Target, the cell division protein BolA from Gammaproteobacteria: METNQVETLLKDALSLDEIIVKANGSHYEVIAVGTCFDGLRRLKREQLIYGPLMDTIKDGTIHAVSIRAFTPDEWQKERKFILPQ

Starting antibody Fv: VH: EVQLQESGPSLVKPSQTLSLTCSVTGDDILYGKWSWIRKFPGNKLEYMGYIIAGDSNYYHPSLKSRISITRDTSKNQYYLQLNSVTTEDTATYYCARSPLEYWGQGTSVTVSS VL: DIVLTQSPATLSVTPGDSVSLSCRASQSIELNLHWYQQKSHESPRLLIKYGNLRASGIPSRFSGSGSGTDFTLSINSVETEDFGMYFCQQSKSNLRTFGGGTKLEIK

Co-folded model of the target and the binder:
């Protein structure tokens, strides 16, 4: 599954400002930015990302997903530590 | 597993309001995009709109003046209201979750005097 | 509006044939194209999502290809259960649109 397909799927399912997906084999790292995360704890933010991906995880297309979810304000502060390139 | 079920009247008179309910099990409607789609006689499908937490609802431009999509998270239900119906609103109505992998069975609505 | 044009309108085949159904978008939709099957008196069934990803439980004889404006649904060795309507749908814009459909019927 291509990383841009994962990005498109998540943008279709959620109201996101920014999405970054990296893959290492069947392991995916998702960075999602959106106001939909405002006021939500980490576990709930992760559930919002897992939901749209569940069928692809269940069929083995995606083996593991690590999720980092930010509000736009949090992202403005954190992006320089996560995107050094 | 996510399941959706439409309910409401099968016959509505012109100028009245069509009100439909989508009952959802297996998922929390507070999260995600929850849609209404209709299929006209002749197999034409039309996306009517969605409701989503944390952002404004989206409505088809041609329906914007007379459509409303609402929800009741305590019942895990969301609703379609279409005002001032005409015979052109005769269709099968579906609720669906985005991405559109999960659809209800559909409910047939006839608008006739 | 993004217009999706499906061709052919009707495709008559014998079980065992392999077929291709076309969907053309009026502007680039990248990979934001999905394919559905709908049989009489049933709700649409998602076959292919995001250009080429099979939905859960869909047989491998169904495959999708294309990107941008030209998309194809392929059915390798049609089975009797495959007859019905096929629709493409785009999700590039908030105004989702569907193609007019292709009827797959027994010859």
């Amino acid at each position: 599954m291509e990383t841009n397909q994962v990005e498109t799927l998540l943008k279709d399912a959620l109201s996101l400002d920014e999405i970054i997906v990296k893959a290492n084999g069947s392991h995916y790292e998702v960075i999602a930015v959106g106001t939909c995360f405002d006021g939500l704890r980490r576990l709930k933010r992760e559930q919002l990302i897992y939901g749209p991906l569940m069928d692809t995880i269940k069929d083995g297309t995606i083996h593991a997903v690590s999720i980092r979810a930010f509000t736009p304000d949090e992202w403005q502060k954190e992006r320089k530590f996560i995107l050094p390139q | 597993e996510v399941q959706l079920q439409e309910s409401g009247p099968s016959l509505v008179k012109p100028s009245q309001t069509l009100s439909l309910t989508c009952s959802v099990t297996g998922d929390d409607i507070l999260y995600g995009k929850w849609s209404w789609i209709r299929k006209f006689p002749g197999n034409k499908l039309e996306y009517m709109g969605y409701i989503i937490a944390g952002d404004s609802n989206y409505y088809h431009p041609s329906l914007k003046s007379r459509i409303s999509i609402t929800r009741d998270t305590s019942k895990n239900q969301y609703y379609l209201q279409l005002n001032s119906v005409t015979t052109e609103d005769t269709a099968t109505y579906y609720c669906a979750r985005s991405p559109l992998e999960y659809w209800g069975q559909g409910t047939s609505v006839t608008v006739s005097s | 509006d993004i217009v999706l044009t499906q061709s052919p309108a009707t495709l008559s085949v014998t079980p065992g044939d392999s077929v291709s159904l076309s969907c053309r978008a009026s502007q680039s939709i990248e990979l934001n194209l999905h394919w559905y099957q709908q049989k009489s008196h049933e709700s649409p069934r998602l076959l292919i999502k995001y250009g080429n990803l099979r939905a859960s439980g869909i047989p491998s004889r169904f495959s999708g290809s294309g990107s941008g404006t030209d998309f194809t649904l392929s059915i390798n060795s049609v089975e009797t259960e495959d007859f019905g309507m096929y629709f493409c749908q785009q999700s590039k814009s908030n105004l989702r649109t569907f193609g007019g459909g292709t009827k797959l019927e027994i010859k």

The site was largely helical, with one stretch running from target Q5 to A13 into a loop at L14 and S15, and another from K44 to D59. It mixed exposed leucines with charged residues such as D12, K44 and D55. The starting Fv reached it through heavy-chain (VH) and light-chain (VL) loops.

All structures were predicted, and every binding outcome was computed from them rather than measured. Numbering is sequential along each chain. The baseline means the best design so far, initially the starting Fv.

## Trial 1: VH 31

Versus the baseline, Y to R at VH position 31 was predicted to bind worse. In CDR-H1, the tyrosine had rested against target K44 and L48, whereas the arginine variant could not be placed with confidence. Replacing a flat ring with a flexible cation beside a lysine may have cost packing and added repulsion.

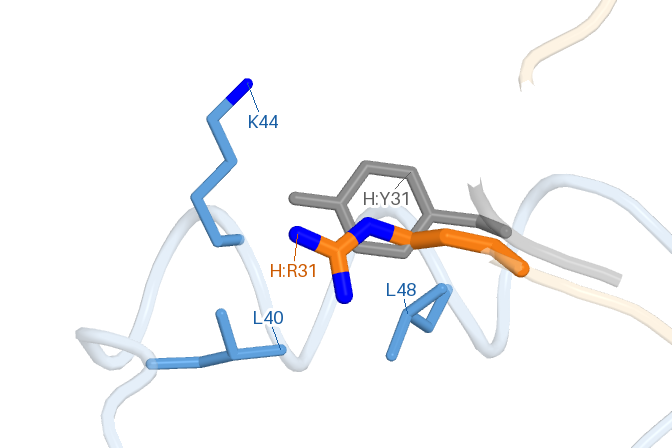
Y to R at VH position 31, with the old side chain gray, the new one orange and target L40, K44 and L48 blue. Dashes in these pictures mark polar contacts in a single prediction; the text counts only contacts that most of the models share.

## Trial 2: VL 50

With Y to F at VL position 50, the modelled interaction was strongly disfavoured. This CDR-L2 tyrosine had packed against target T8 and L9, hydrogen-bonded to D12 and made a backbone hydrogen bond to Q5. No reliable pose emerged with phenylalanine. Since it lacks only the hydroxyl, the bond to D12 probably mattered.

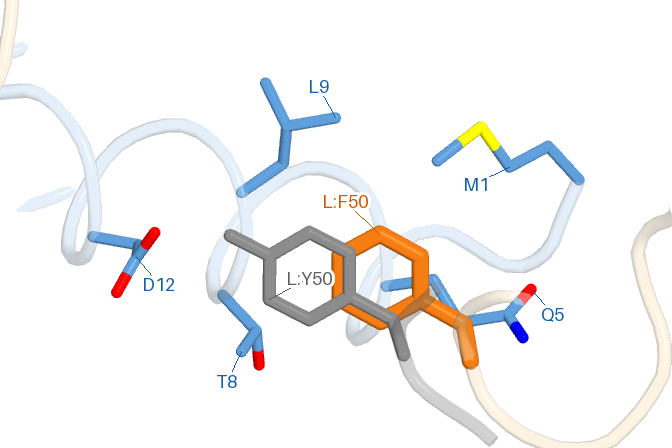
Y to F at VL position 50, beside target Q5, T8, L9 and D12.

## Trial 3: VH 52, VH 55 and VL 50

With I to L at VH position 52, D to T at VH position 55 and Y to F at VL position 50, the target was predicted to be held far more weakly. In CDR-H2, VH I52 had lain against target L14 and S15, and VH D55 had hydrogen-bonded to that serine. The new pose was uncertain. The VL substitution had been very damaging alone, so the VH pair could not be judged.

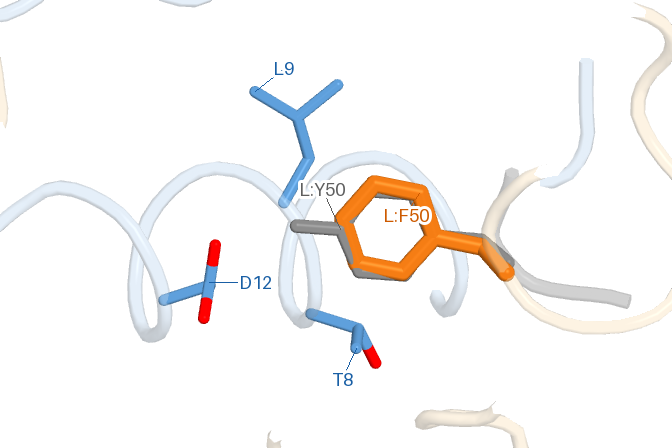
Y to F at VL position 50, beside target T8, L9 and D12.

## Trial 4: VL 50

Introducing Y to N at VL position 50 was expected to make binding much weaker. Again, no dependable pose was found. Asparagine can hydrogen-bond, but was probably too short to cover target T8 and L9 and reach D12 as tyrosine had.

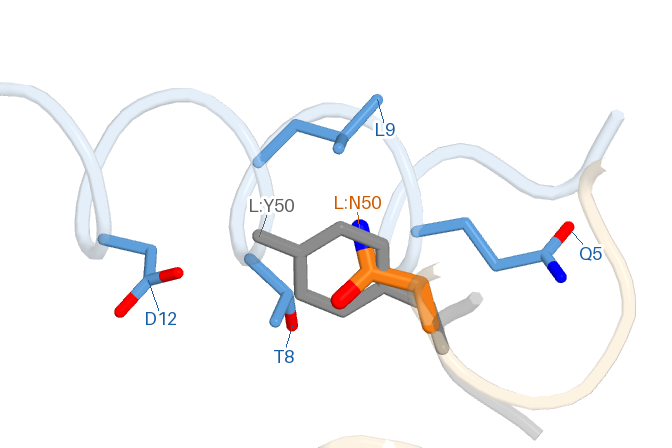
Y to N at VL position 50, near target Q5, T8, L9 and D12.

## Trial 5: VL 56

The predicted consequence of S to P at VL position 56 was roughly preserved binding. The CDR-L2 serine had only grazed target D55, while proline packed against it. Elsewhere, VH G54 gained a backbone hydrogen bond to target T35. These additions brought no clear benefit, and the baseline stayed.

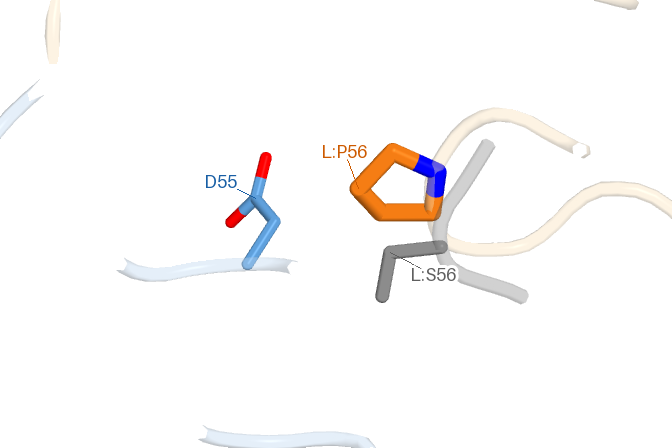
S to P at VL position 56, next to target D55.

## Trial 6: VL 50

Against the baseline, Y to W at VL position 50 was predicted to bind far worse. The tyrosine's contacts gave way to an uncertain pose. Tryptophan offers a ring and a hydrogen-bond donor, but with different bulk and geometry. Together, the three replacements suggested that this spot needed both tyrosine's shape and its hydroxyl.

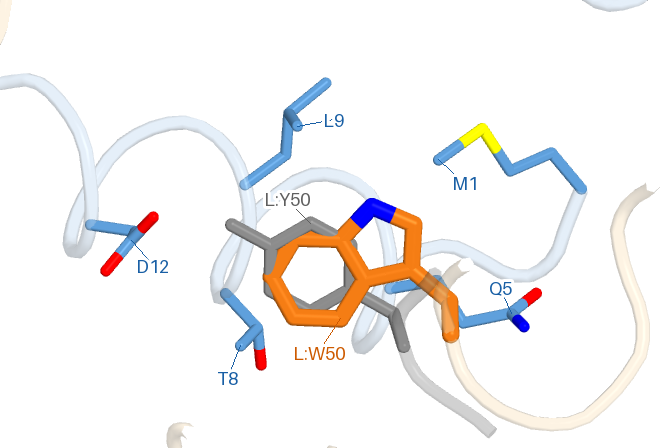
Y to W at VL position 50, near target Q5, T8, L9 and D12.

## Trial 7: VH 32, VH 98 and VL 30

Under G to Y at VH position 32, S to R at VH position 98 and E to S at VL position 30, the modelled interaction was strongly favoured. All three entered the baseline.

In CDR-H1, glycine had scarcely reached target A13. Tyrosine covered A13, L14, L48 and P52, a nonpolar patch suited to a ring, and hydrogen-bonded to the L48 backbone. In CDR-H3, serine had only brushed target D12 and A13, whereas arginine packed against D12, formed a salt bridge with it and hydrogen-bonded to its backbone. Neither residue at VL 30, in CDR-L1, made steady contact.

Elsewhere, VH K33 gained a backbone hydrogen bond to target A13, VH P99 met L9, and VL K49 bonded to T56. VL L31 and Y50 lost contacts with target Q5, and VL Y50 also left T8. No single substitution could be credited from this trial.

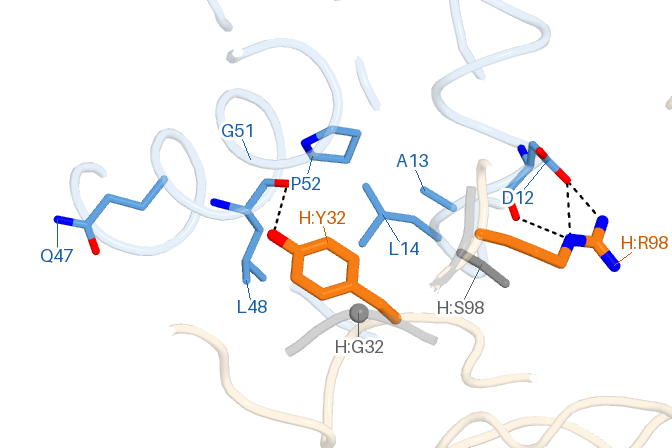
G to Y at VH position 32 and S to R at VH position 98, with target D12, A13, L14, L48 and P52.

## Trial 8: VH 98

With R to T at VH position 98, the target was expected to be held far more weakly. Threonine still touched target D12 but lost the salt bridge and backbone hydrogen bond. The earlier VL contacts with target Q5 and T8 returned, while VH P99 left L9. Arginine's reach and charge therefore appeared important, and it stayed.

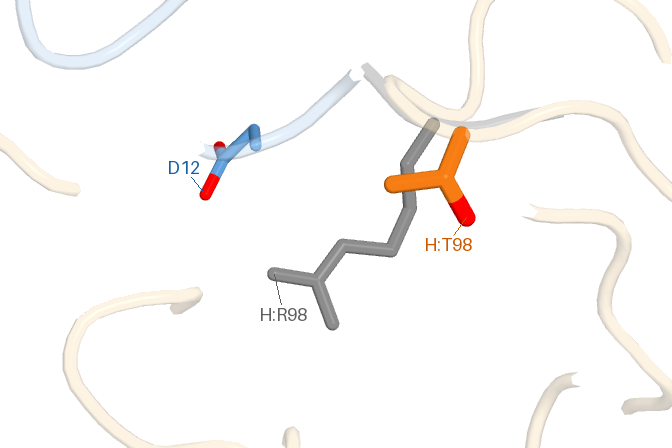
R to T at VH position 98, beside target D12.

## Trial 9: VH 31, VL 32 and VL 56

Adding Y to W at VH position 31, N to Y at VL position 32 and S to K at VL position 56 was predicted to make binding much weaker. Tryptophan kept the tyrosine's packing on target L40, K44 and L48. In CDR-L1, VL Y32 packed against and hydrogen-bonded to target T8, which asparagine had hardly touched. VL K56 lay against target D55, where serine had skimmed D55 and D59. These contacts did not explain the loss, and no one substitution could be blamed.

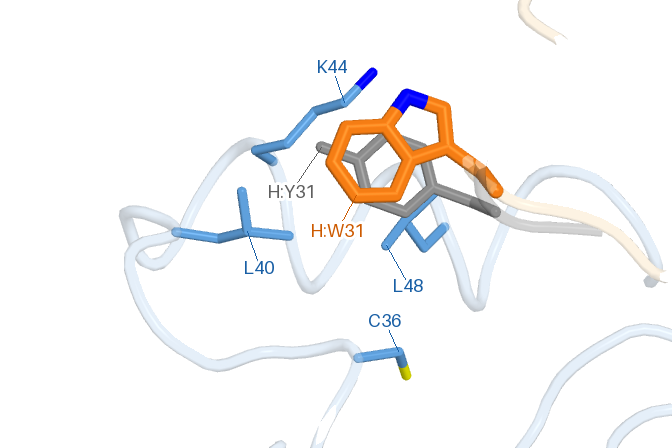
Y to W at VH position 31, near target L40, K44 and L48.

## Trial 10: VH 52

The computed consequence of I to M at VH position 52 was greatly weakened binding. Isoleucine had packed against target L14 and S15, but methionine retained only S15, and VH D55 lost its hydrogen bond to that serine. The compact, branched side chain probably fitted this loop better than a long, flexible one.

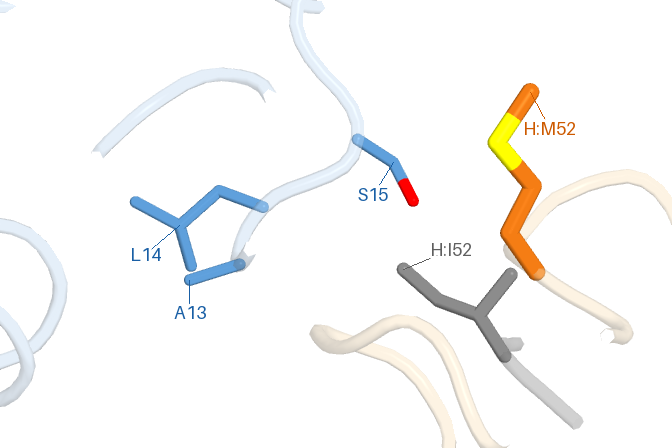
I to M at VH position 52, beside target L14 and S15.

## Trial 11: VH 33

Compared with the baseline, K to E at VH position 33 was predicted to bind far worse. The CDR-H1 lysine had hydrogen-bonded to the backbone of target K11 and paired main chains with A13, against which it also packed. Glutamate left the pose unresolved. It cannot donate a side-chain hydrogen bond to a carbonyl, and was probably repelled by target D12.

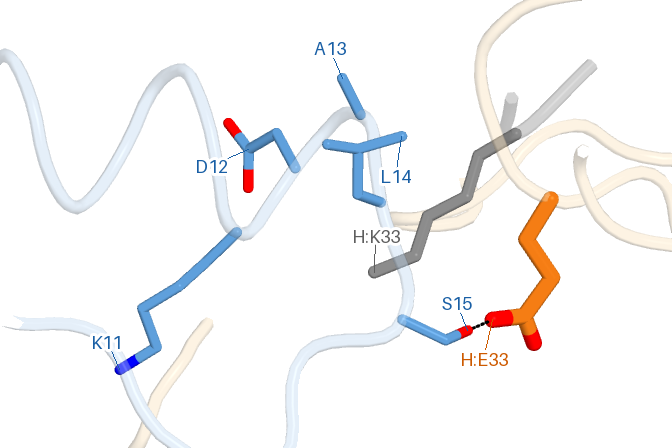
K to E at VH position 33, near target K11, D12 and A13.

## Trial 12: VH 31

Under Y to H at VH position 31, the modelled interaction was essentially unaffected. Histidine kept contact with target L48 but gave up L40 and K44, while VH P99 gained packing on target P52. A smaller ring seemed sufficient where arginine had not been, although the baselines differed. Tyrosine was retained.

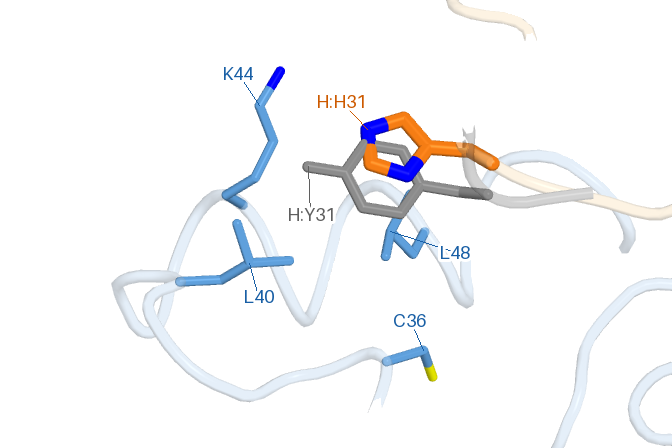
Y to H at VH position 31, near target L40, K44 and L48.

## Trial 13: VH 54

With G to R at VH position 54, the target was predicted to be held more tightly. The CDR-H2 glycine had made no steady contact. Arginine reached the backbone of target T35 with a hydrogen bond and formed a salt bridge with D38, plausibly extending the interface. VH P99 also met target P52, and an unfavourable approach of VH E101 to target D55 disappeared. This became the baseline.

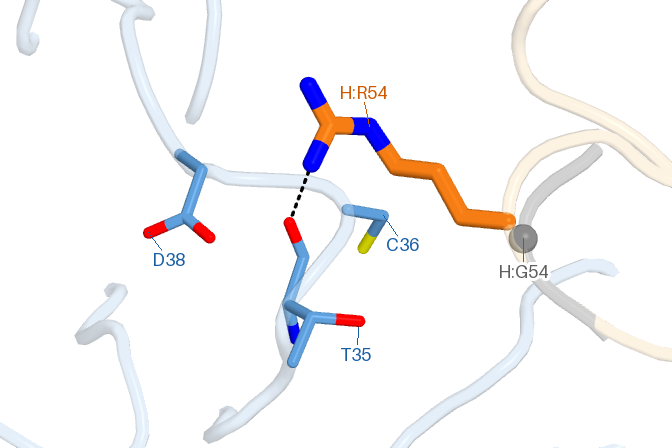
G to R at VH position 54, with target T35 and D38.

## Trial 14: VH 32

Introducing Y to T at VH position 32 was expected to make binding weaker. Threonine only skirted target A13 and L14, losing the packing on L48 and P52 and the bond to the L48 backbone. VL K49 also lost a salt bridge with target D55. Like glycine, threonine seemed too small to span the patch, and tyrosine stayed.

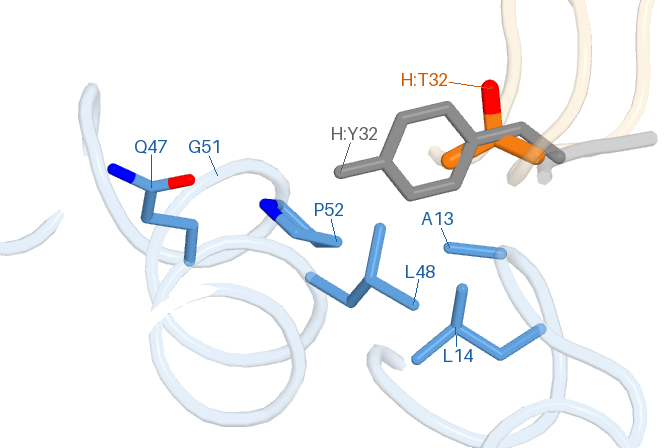
Y to T at VH position 32, with target A13, L14, L48 and P52.

## Trial 15: VH 100

The predicted consequence of L to Y at VH position 100 was strengthened binding, and it was carried forward. In CDR-H3, leucine had just grazed target D12, while tyrosine lightly touched L9, D12, P52, D55 and T56. VH K33 gained a hydrogen bond to the target D12 backbone, but VH Y32, D55 and P99 lost packing on target A13, S15 and D12, respectively. Broader coverage may have helped, though the contacts did not clearly explain the gain.

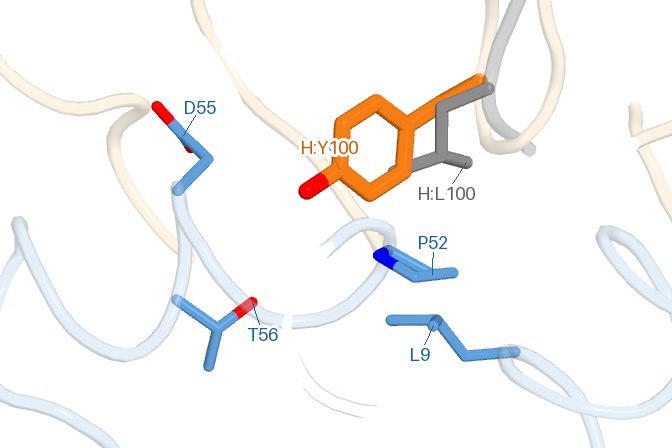
L to Y at VH position 100, near target L9, P52, D55 and T56.

## The best design

The overall best came from trial 15: VH: EVQLQESGPSLVKPSQTLSLTCSVTGDDILYYKWSWIRKFPGNKLEYMGYIIARDSNYYHPSLKSRISITRDTSKNQYYLQLNSVTTEDTATYYCARRPYEYWGQGTSVTVSS VL: DIVLTQSPATLSVTPGDSVSLSCRASQSISLNLHWYQQKSHESPRLLIKYGNLRASGIPSRFSGSGSGTDFTLSINSVETEDFGMYFCQQSKSNLRTFGGGTKLEIK

It differed from the start by VH Y32, R54, R98 and Y100, and VL S30. It was predicted to bind far better, with a confidently modelled interface.

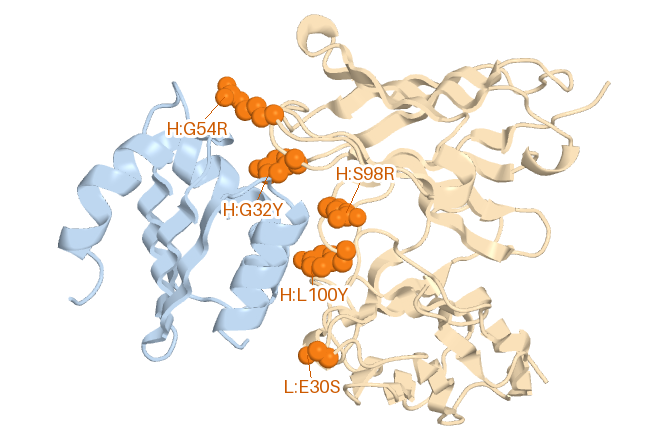
The final complex, with the target pale blue, the binder pale orange and side chains changed from the start as orange spheres.

## What the predictions favoured

The predictions favoured positive side chains around target D12: VH R98 and VL R96 formed salt bridges, while VH K33 bonded to the adjacent backbone. The nonpolar patch of target L14, L48 and P52 suited tyrosine at VH 32, flanked by tyrosine or histidine at VH 31. The loop at target L14 and S15 suited isoleucine at VH 52, with VH D55 bonding to the serine.

Tyrosine was strongly preferred at VL 50, although its alternatives were tested only in the starting design, and it ended up packed against target M1 and L9. Tyrosine at VH 100 and arginine at VH 54 each helped, the latter keeping its bond to target T35 but no steady bridge to D38. Framework residue VL K49, never varied, paired with target D55 and D59.

The predictions argued against an acid at VH 33, small residues at VH 32 or 98, methionine at VH 52, arginine at VH 31, and phenylalanine, asparagine or tryptophan at VL 50. Extra contacts alone did not ensure better predicted binding.